Scientist: The target is a general stress protein from Virgibacillus, or possibly one domain of it: MSPSTKHVGTYEQEEEVLEKLRDLKGQGYKESEVFVMTKNKEDISLVRGTTDTVVQTKEEESWKDKFKHFLVGDDPIRDTLQDMGYDDQQAAVFYDQADSGSLVLFVDQSIPELEERNS

The starting design is a 94-residue minibinder: QRRRRRLSADDADDLIRELLAEARRILRRNGKLSPTEVFFILAFFEWIVDDADDDEAFVRRVRTILRNRGFPDDTVDEVADIFRRIYRIVKRRR

Structure prediction before any mutation:
């Protein structure tokens, strides 16, 4: 029903992304819980913040495997958005943003917000 | 000299920025990664430097990521040395 991820921002410039990554870290997210989609003229970049531990988990949803290696073509972004649970209209918006070269950021939705846990 | 009362947060940030620029240049020499990919690799290195309790463990993660991207050992060593220096600067601020 709900998507597996939450869209947290779409940015055109790297410095904006750095500011958002620092904000997400301050909220308590781990680097492995951040997913980035972008498309350039030659390649698609599906980037996850995980660094060295992702390859063999049994609990990972299959769409996260697409972030383990860089994929080429138009279908990987659209397929991944659908697998995340976004409907066709939402997926089309995020695809168009990524296709234009913007950096589209998502976080794993299973993470409770630290601010609410501290209240 | 008046900027050197102690290693201020601004001075440390400037030095880290210079070290990151050097790492970016080294990683871009091969053309194996796009500018966006290098940007995210370096951004996530920066993310984990504060969380690492041990410079050896931090540098090992750096090496693993670079080897998985296909960089040769000498490039991995150069970048790992840069990030060891970054780790020391972060620790020195404390």
């Amino acid at each position: 029903m709900s998507p597996s991820t939450k869209h947290v921002g779409t940015y055109e410039q790297e410095e904006e992304v750095l500011e958002k990554l620092r904000d997400l870290k301050g909220q308590g997210y781990k680097e492995s819980e951040v997913f980035v989609m972008t498309k350039n003229k030659e390649d698609i970049s599906l980037v996850r913040g995980t660094t060295d531990t992702v390859v063999q988990t049994k609990e990972e949803e299959s769409w996260k495997d697409k972030f383990k290696h860089f994929l080429v073509g138009d279908d990987p972004i659209r397929d991944t958005l659908q697998d995340m649970g976004y409907d066709d209209q939402q997926a089309a918006v995020f695809y168009d943003q990524a296709d234009s070269g913007s950096l589209v950021l998502f976080v794993d939705q299973s993470i409770p917000e630290l601010e609410e846990r501290n209240s | 000299q008046r900027r050197r009362r102690r290693l201020s947060a601004d001075d440390a940030d400037d030095l880290i920025r210079e070290l990151l620029a050097e790492a970016r240049r080294i990683l871009r020499r091969n053309g194996k990664l796009s500018p966006t990919e290098v940007f995210f690799i370096l951004a996530f290195f920066e993310w984990i430097v504060d969380d690492a309790d041990d410079d050896e463990a931090f540098v090992r993660r750096v090496r693993t990521i670079l080897r998985n991207r296909g960089f040769p050992d000498d490039t991995v060593d150069e970048v790992a040395d840069i990030f060891r220096r970054i780790y020391r600067i972060v620790k020195r601020r404390r």

Where do they meet?

Colleague: The binder's second helix lies across the target's helical V17, L18 and L21 and strand residues V34 and V36, with charged E14, K25 and E31 nearby. Its third helix reaches target loops around D52 and F70. All structures and outcomes here are computed, with no experiment behind them.

Scientist: Take S34A/P35M/F39W/E46D. In the second helix, F39 packs against target E14 and L18, and E46 pairs with target R22. P35 and loop residue S34 only graze the target. How does this candidate rank against the start?

Colleague: The start is predicted to bind more strongly, so it stays. The candidate has no reliable placement. Tryptophan may crowd the site, or the shorter aspartate may miss its partner.

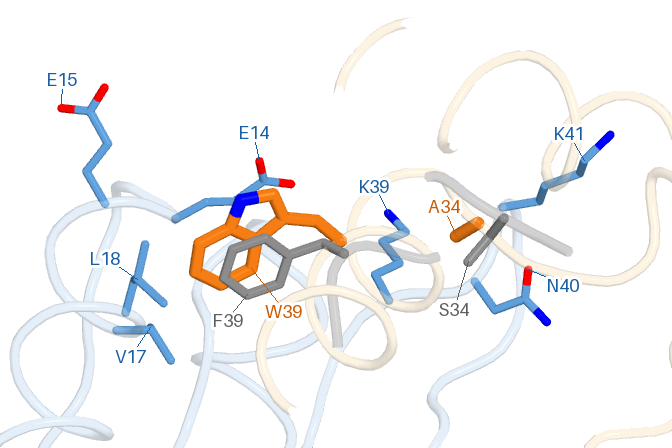
Binder F39W and S34A near target E14, L18 and N40, with old side chains gray, new ones orange and target residues blue. Only one of the repeated predictions is pictured each time, with dashes for its possible hydrogen bonds; some don't hold up in repeat predictions, and the text doesn't count them.

Scientist: How would E37D/F39W/R69H change engagement? Besides F39, it replaces E37 and third-helix R69, which both touch target F70.

Colleague: Predicted engagement weakens greatly, again without a dependable pose. F39W is common to both candidates, making its bulk a suspect, but it never appears alone.

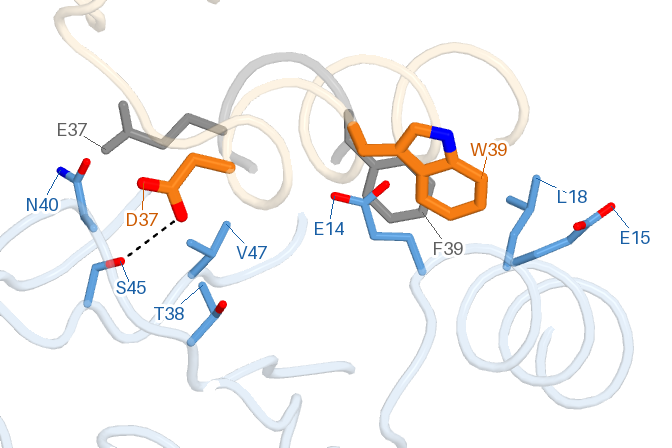
Binder F39W and E37D near target E14, L18 and N40.

Scientist: Is the binder improved by D50E? D50, in the second helix, forms a salt bridge with target K25.

Colleague: The prediction says so, and this becomes the running best. Yet the longer glutamate only brushes target K25, so the contacts don't explain the gain.

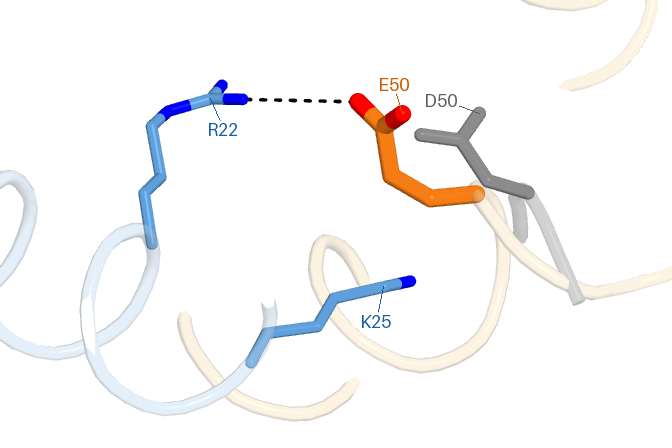
Binder D50E beside target R22 and K25.

Scientist: Judge P35G/T36R/E37L/I89V. T36 rests on target T38, and E37 now hydrogen-bonds to target N40. P35 and fourth-helix I89 have no lasting contact. Does binding drop?

Colleague: No, predicted binding climbs, and all four carry forward. R36 forms a salt bridge with target E14, hydrogen-bonds to target T38 and the G101 backbone, and lies against L103. L37 meets target N40 and S45. Arginine's reach and charged tip plausibly help, though the mutations share the credit.

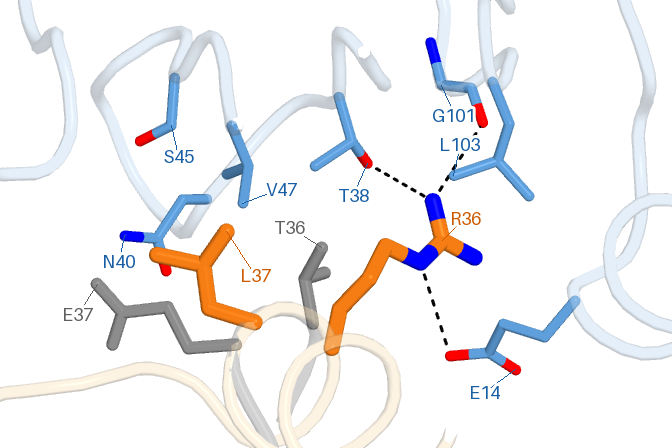
Binder T36R and E37L among target E14, T38, N40 and G101.

Scientist: Rank R36L/W47F/D51N against the running best. R36 holds that network, and D51 pairs with target K25. W47, also in the second helix, nestles among target L21, L24, K25 and V34 and hydrogen-bonds to E31.

Colleague: The running best is predicted to bind far more strongly, and the candidate's placement is uncertain. Removing two charges and shrinking the large ring probably loosens both ends of the helix.

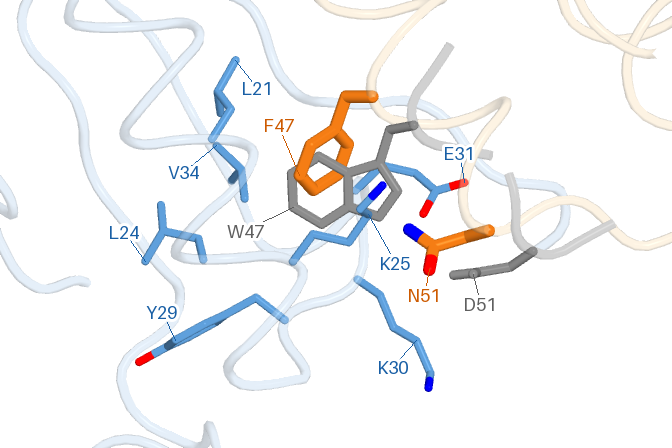
Binder W47F and D51N near target L21, K25 and E31.

Scientist: How would F44S/W47H/N68W/R69S change engagement? F44 covers target L21, V34 and V36 beside W47. N68 and R69 hydrogen-bond to target backbone, at T51 and at R48 and G49 respectively.

Colleague: It weakens sharply in the prediction, leaving no trustworthy pose, so nothing is kept. Smaller, polar residues at binder 44 and 47 would likely leave the hydrophobic patch poorly covered.

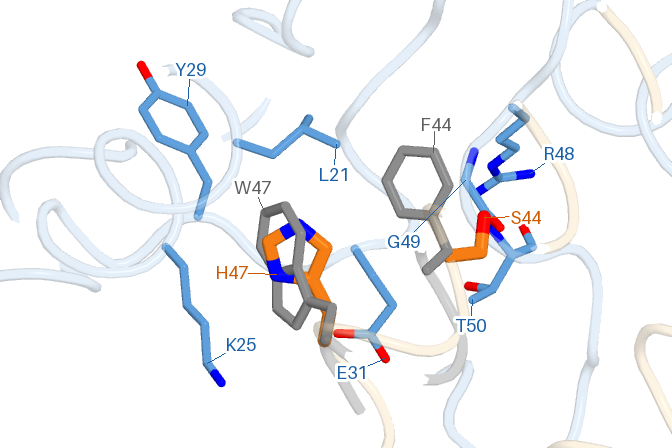
Binder W47H and F44S near target L21, E31 and G49, with the variant laid onto the earlier pose.

Scientist: Does L33M/F40V/N68R improve the binder? Loop residue L33 touches target F70, F40 sits on target E14, V17, V36 and L103, and N68 has that backbone bond.

Colleague: It appears to, computationally, and it becomes the running best. V40 contacts target V36 and V47, while M33 and R68 make only glancing contacts. Binder F39 gains target V17 and L103, and binder R24 pairs with target E14. The smaller valine may let the neighboring ring settle in.

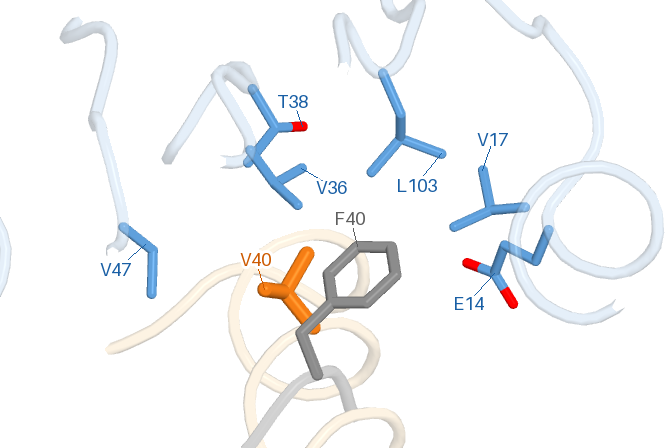
Binder F40V among target V17, V36, V47 and L103.

Scientist: Judge F39H/I48R/R68H. F39 now spans target E14, V17, L18 and L103. Second-helix I48 leans on target E31, and R68 skims target K68 and H69. Does binding fall?

Colleague: Yes, predicted binding falls steeply, so the running best stands. R48 gains salt bridges to target E31 and D52, but H39 keeps only target E14. Polar histidine seems a poor substitute on those hydrocarbon side chains.

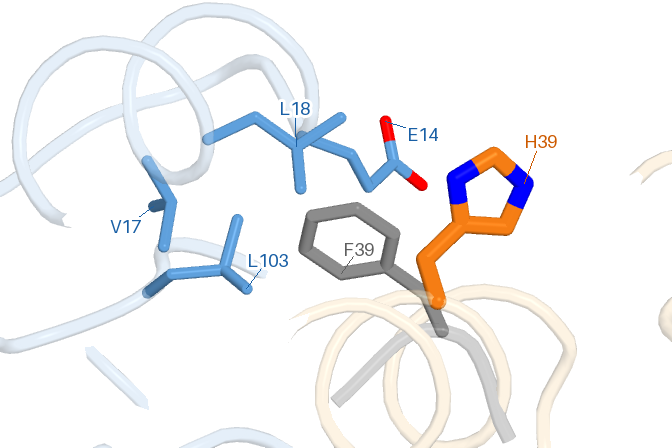
Binder F39H beside target E14, V17, L18 and L103.

Scientist: Rank L20R/I48R/R69Y against the running best. First-helix L20 has no stable contact, I48 leans on target E31, and R69 now just grazes target V47.

Colleague: The candidate is predicted to be stronger and takes over. Y69 packs against target F70 and L71, R48 pairs with target E31, and R20 brushes target L18. A ring against a hydrophobic loop and a positive charge beside an acid could both help. I48R also appears in the previous candidate, so a set's outcome can't be assigned to every member.

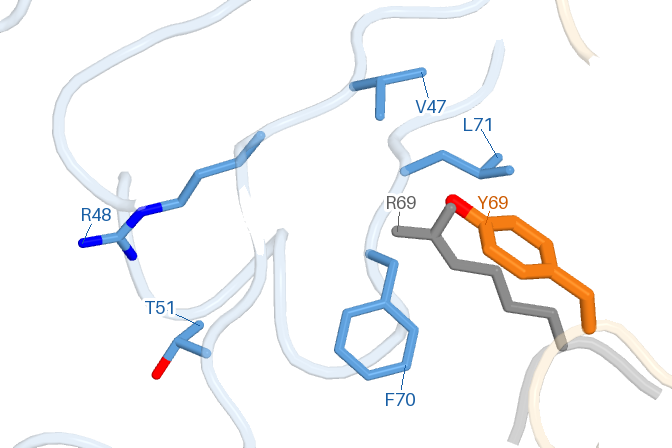
Binder R69Y near target V47, F70 and L71.

Scientist: How would G35F/R36Y/R61I change engagement? G35 is hardly in contact. R36 pairs with target E14 and bonds to the backbone of E12 and G101, while third-helix R61 pairs with target D52.

Colleague: Modelled engagement becomes much weaker, and the candidate is dropped. Y36 lies against target T38 and G101 without the polar bonds, I61 scarcely reaches the target, and F35 finds no steady partner. Losing both salt bridges is a likely cause.

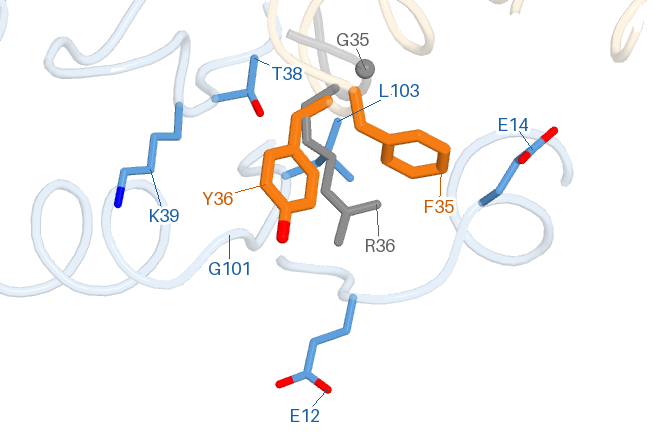
Binder R36Y and G35F near target E12, E14, T38 and G101.

Scientist: Is R20K/F39Y/R61K an improvement? R20 brushes target L18, F39 fills its hydrophobic site, and R61 pairs with target D52.

Colleague: Apparently not: predicted binding is far worse, so it is set aside. K20 still brushes target L18. Y39 bonds to the target's E14 backbone but loses V17 and L103, and K61 forms no salt bridge. Even conservative swaps can apparently spoil the geometry.

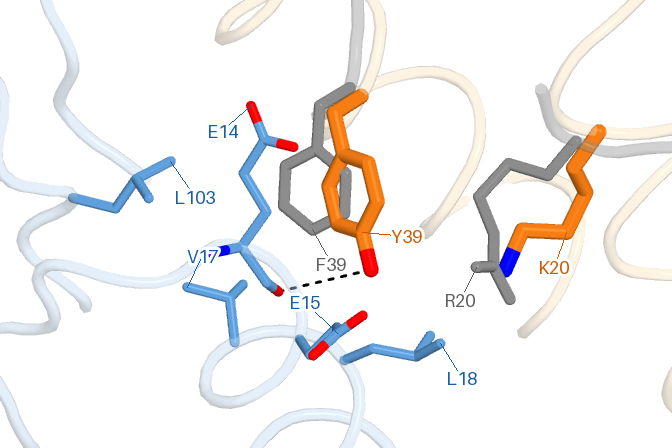
Binder F39Y and R20K near target E14, V17, L18 and L103.

Scientist: Judge K32F. This loop lysine hydrogen-bonds through its backbone to target K41. Does binding drop?

Colleague: No, predicted binding holds about steady, and the running best keeps K32. F32 only skims target K41, suggesting that this edge position depends little on its side chain.

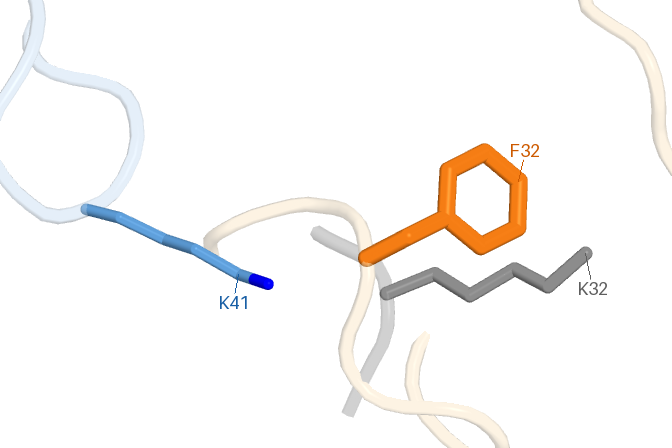
Binder K32F beside target K41.

Scientist: Rank R24P/L37F/F39Y/F44Y against the running best. First-helix R24 pairs with target E14, and L37 touches target N40. F39 covers target V17 and L18, and F44 covers target V34, V36 and V47.

Colleague: The running best stays, predicted stronger by a wide margin. The pose shifts: P24 loses contact and F37 meets target V47, while Y39 keeps only target E14 and Y44 merely grazes target E31. Hydroxyls may be unwelcome in these hydrophobic sites, and proline may disturb the first helix.

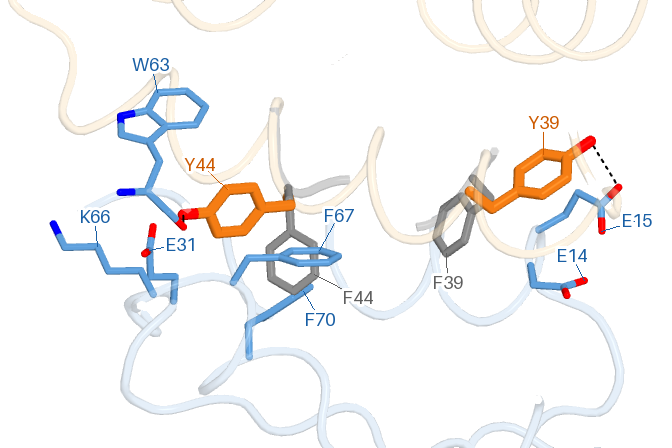
Binder F44Y and F39Y with target E14, E31 and F70, the old binder laid onto the new pose.

Scientist: How would V40A change engagement? V40 touches target V36 and V47.

Colleague: Predicted engagement is essentially unchanged, and valine stays. A40 keeps target V36 and gives up V47, so that contact seems dispensable.

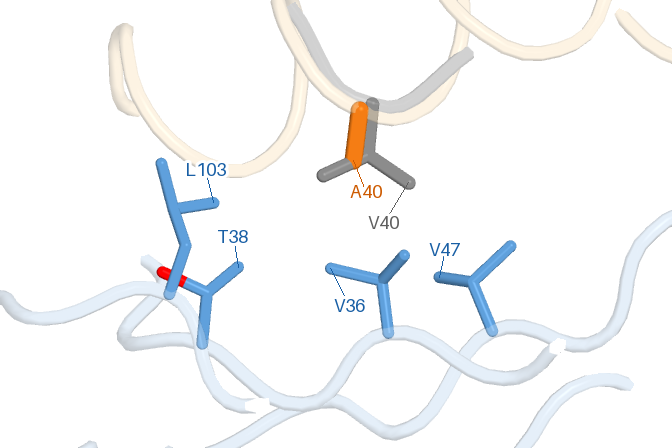
Binder V40A near target V36 and V47.

Scientist: Is the binder improved by R36T/L37A/V40I/R68N? R36 has its polar network, L37 touches target N40, V40 meets target V36 and V47, and R68 has only faint contacts.

Colleague: No, predicted binding worsens greatly, and none is kept. T36 retains only target L103. A37 still touches target N40, I40 adds target L103, and N68 stays marginal. Threonine's short reach is the most evident explanation, though it isn't isolated.

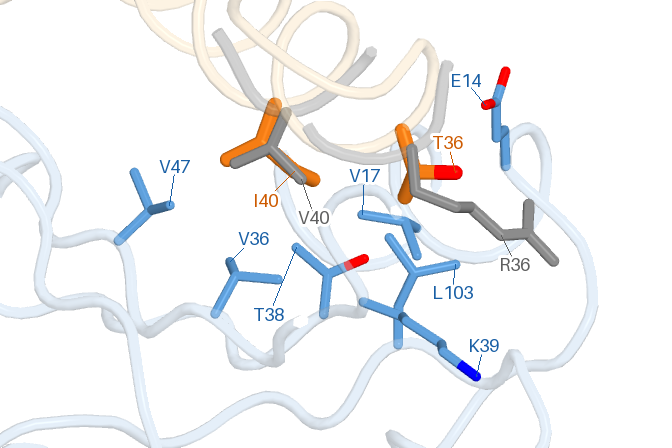
Binder R36T and V40I near target E14, V36, T38 and L103.

Scientist: Judge L37T/A43K/F44S/R61N. L37 touches target N40, A43 sits just off target L18 and L21, F44 covers the strand valines, and R61 pairs with target D52. Does binding drop?

Colleague: Yes, the predicted drop is large, with no credible pose. Serine probably uncovers the valines, while lysine would put charge beside the target's leucines.

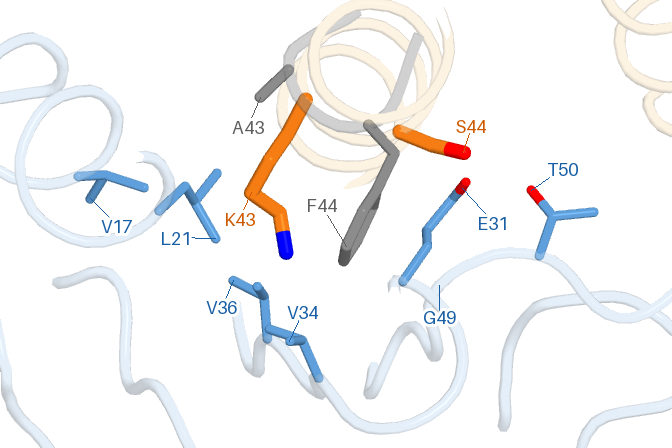
Binder F44S and A43K near target L21, V34 and V36, with the variant laid onto the earlier pose.

Scientist: Which design comes out best overall?

Colleague: The one combining D50E, P35G/T36R/E37L/I89V, L33M/F40V/N68R and L20R/I48R/R69Y. It ranks far above the start, with a confidently predicted interface: QRRRRRLSADDADDLIRELRAEARRILRRNGKMSGRLVFVILAFFEWRVEDADDDEAFVRRVRTILRRYGFPDDTVDEVADIFRRIYRVVKRRR

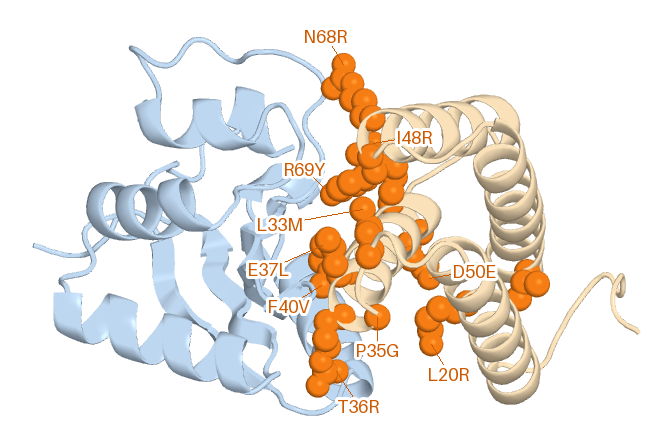
The final complex, with the target pale blue, the binder pale orange and side chains that differ from the start as orange spheres.

Scientist: So what does this target want from a binder?

Colleague: The predictions favor an aromatic stripe along the second helix: F39 on target V17, L18 and L103, F44 on target V34, V36 and V47, and W47 among target L21, L24 and K25. Binder position 40 can be small, either valine or alanine.

Around that stripe, they favor arginines facing acids: binder R24 and R36 at target E14, R48 at target E31, and R61 at target D52. Binder D51 complements target K25, and Y69 covers target F70 and L71.

They suggest avoiding polar or resized replacements for the three central aromatics, and keeping arginine at binder 36 and 61. Those warnings come from combined mutations, so each position's individual contribution remains an inference.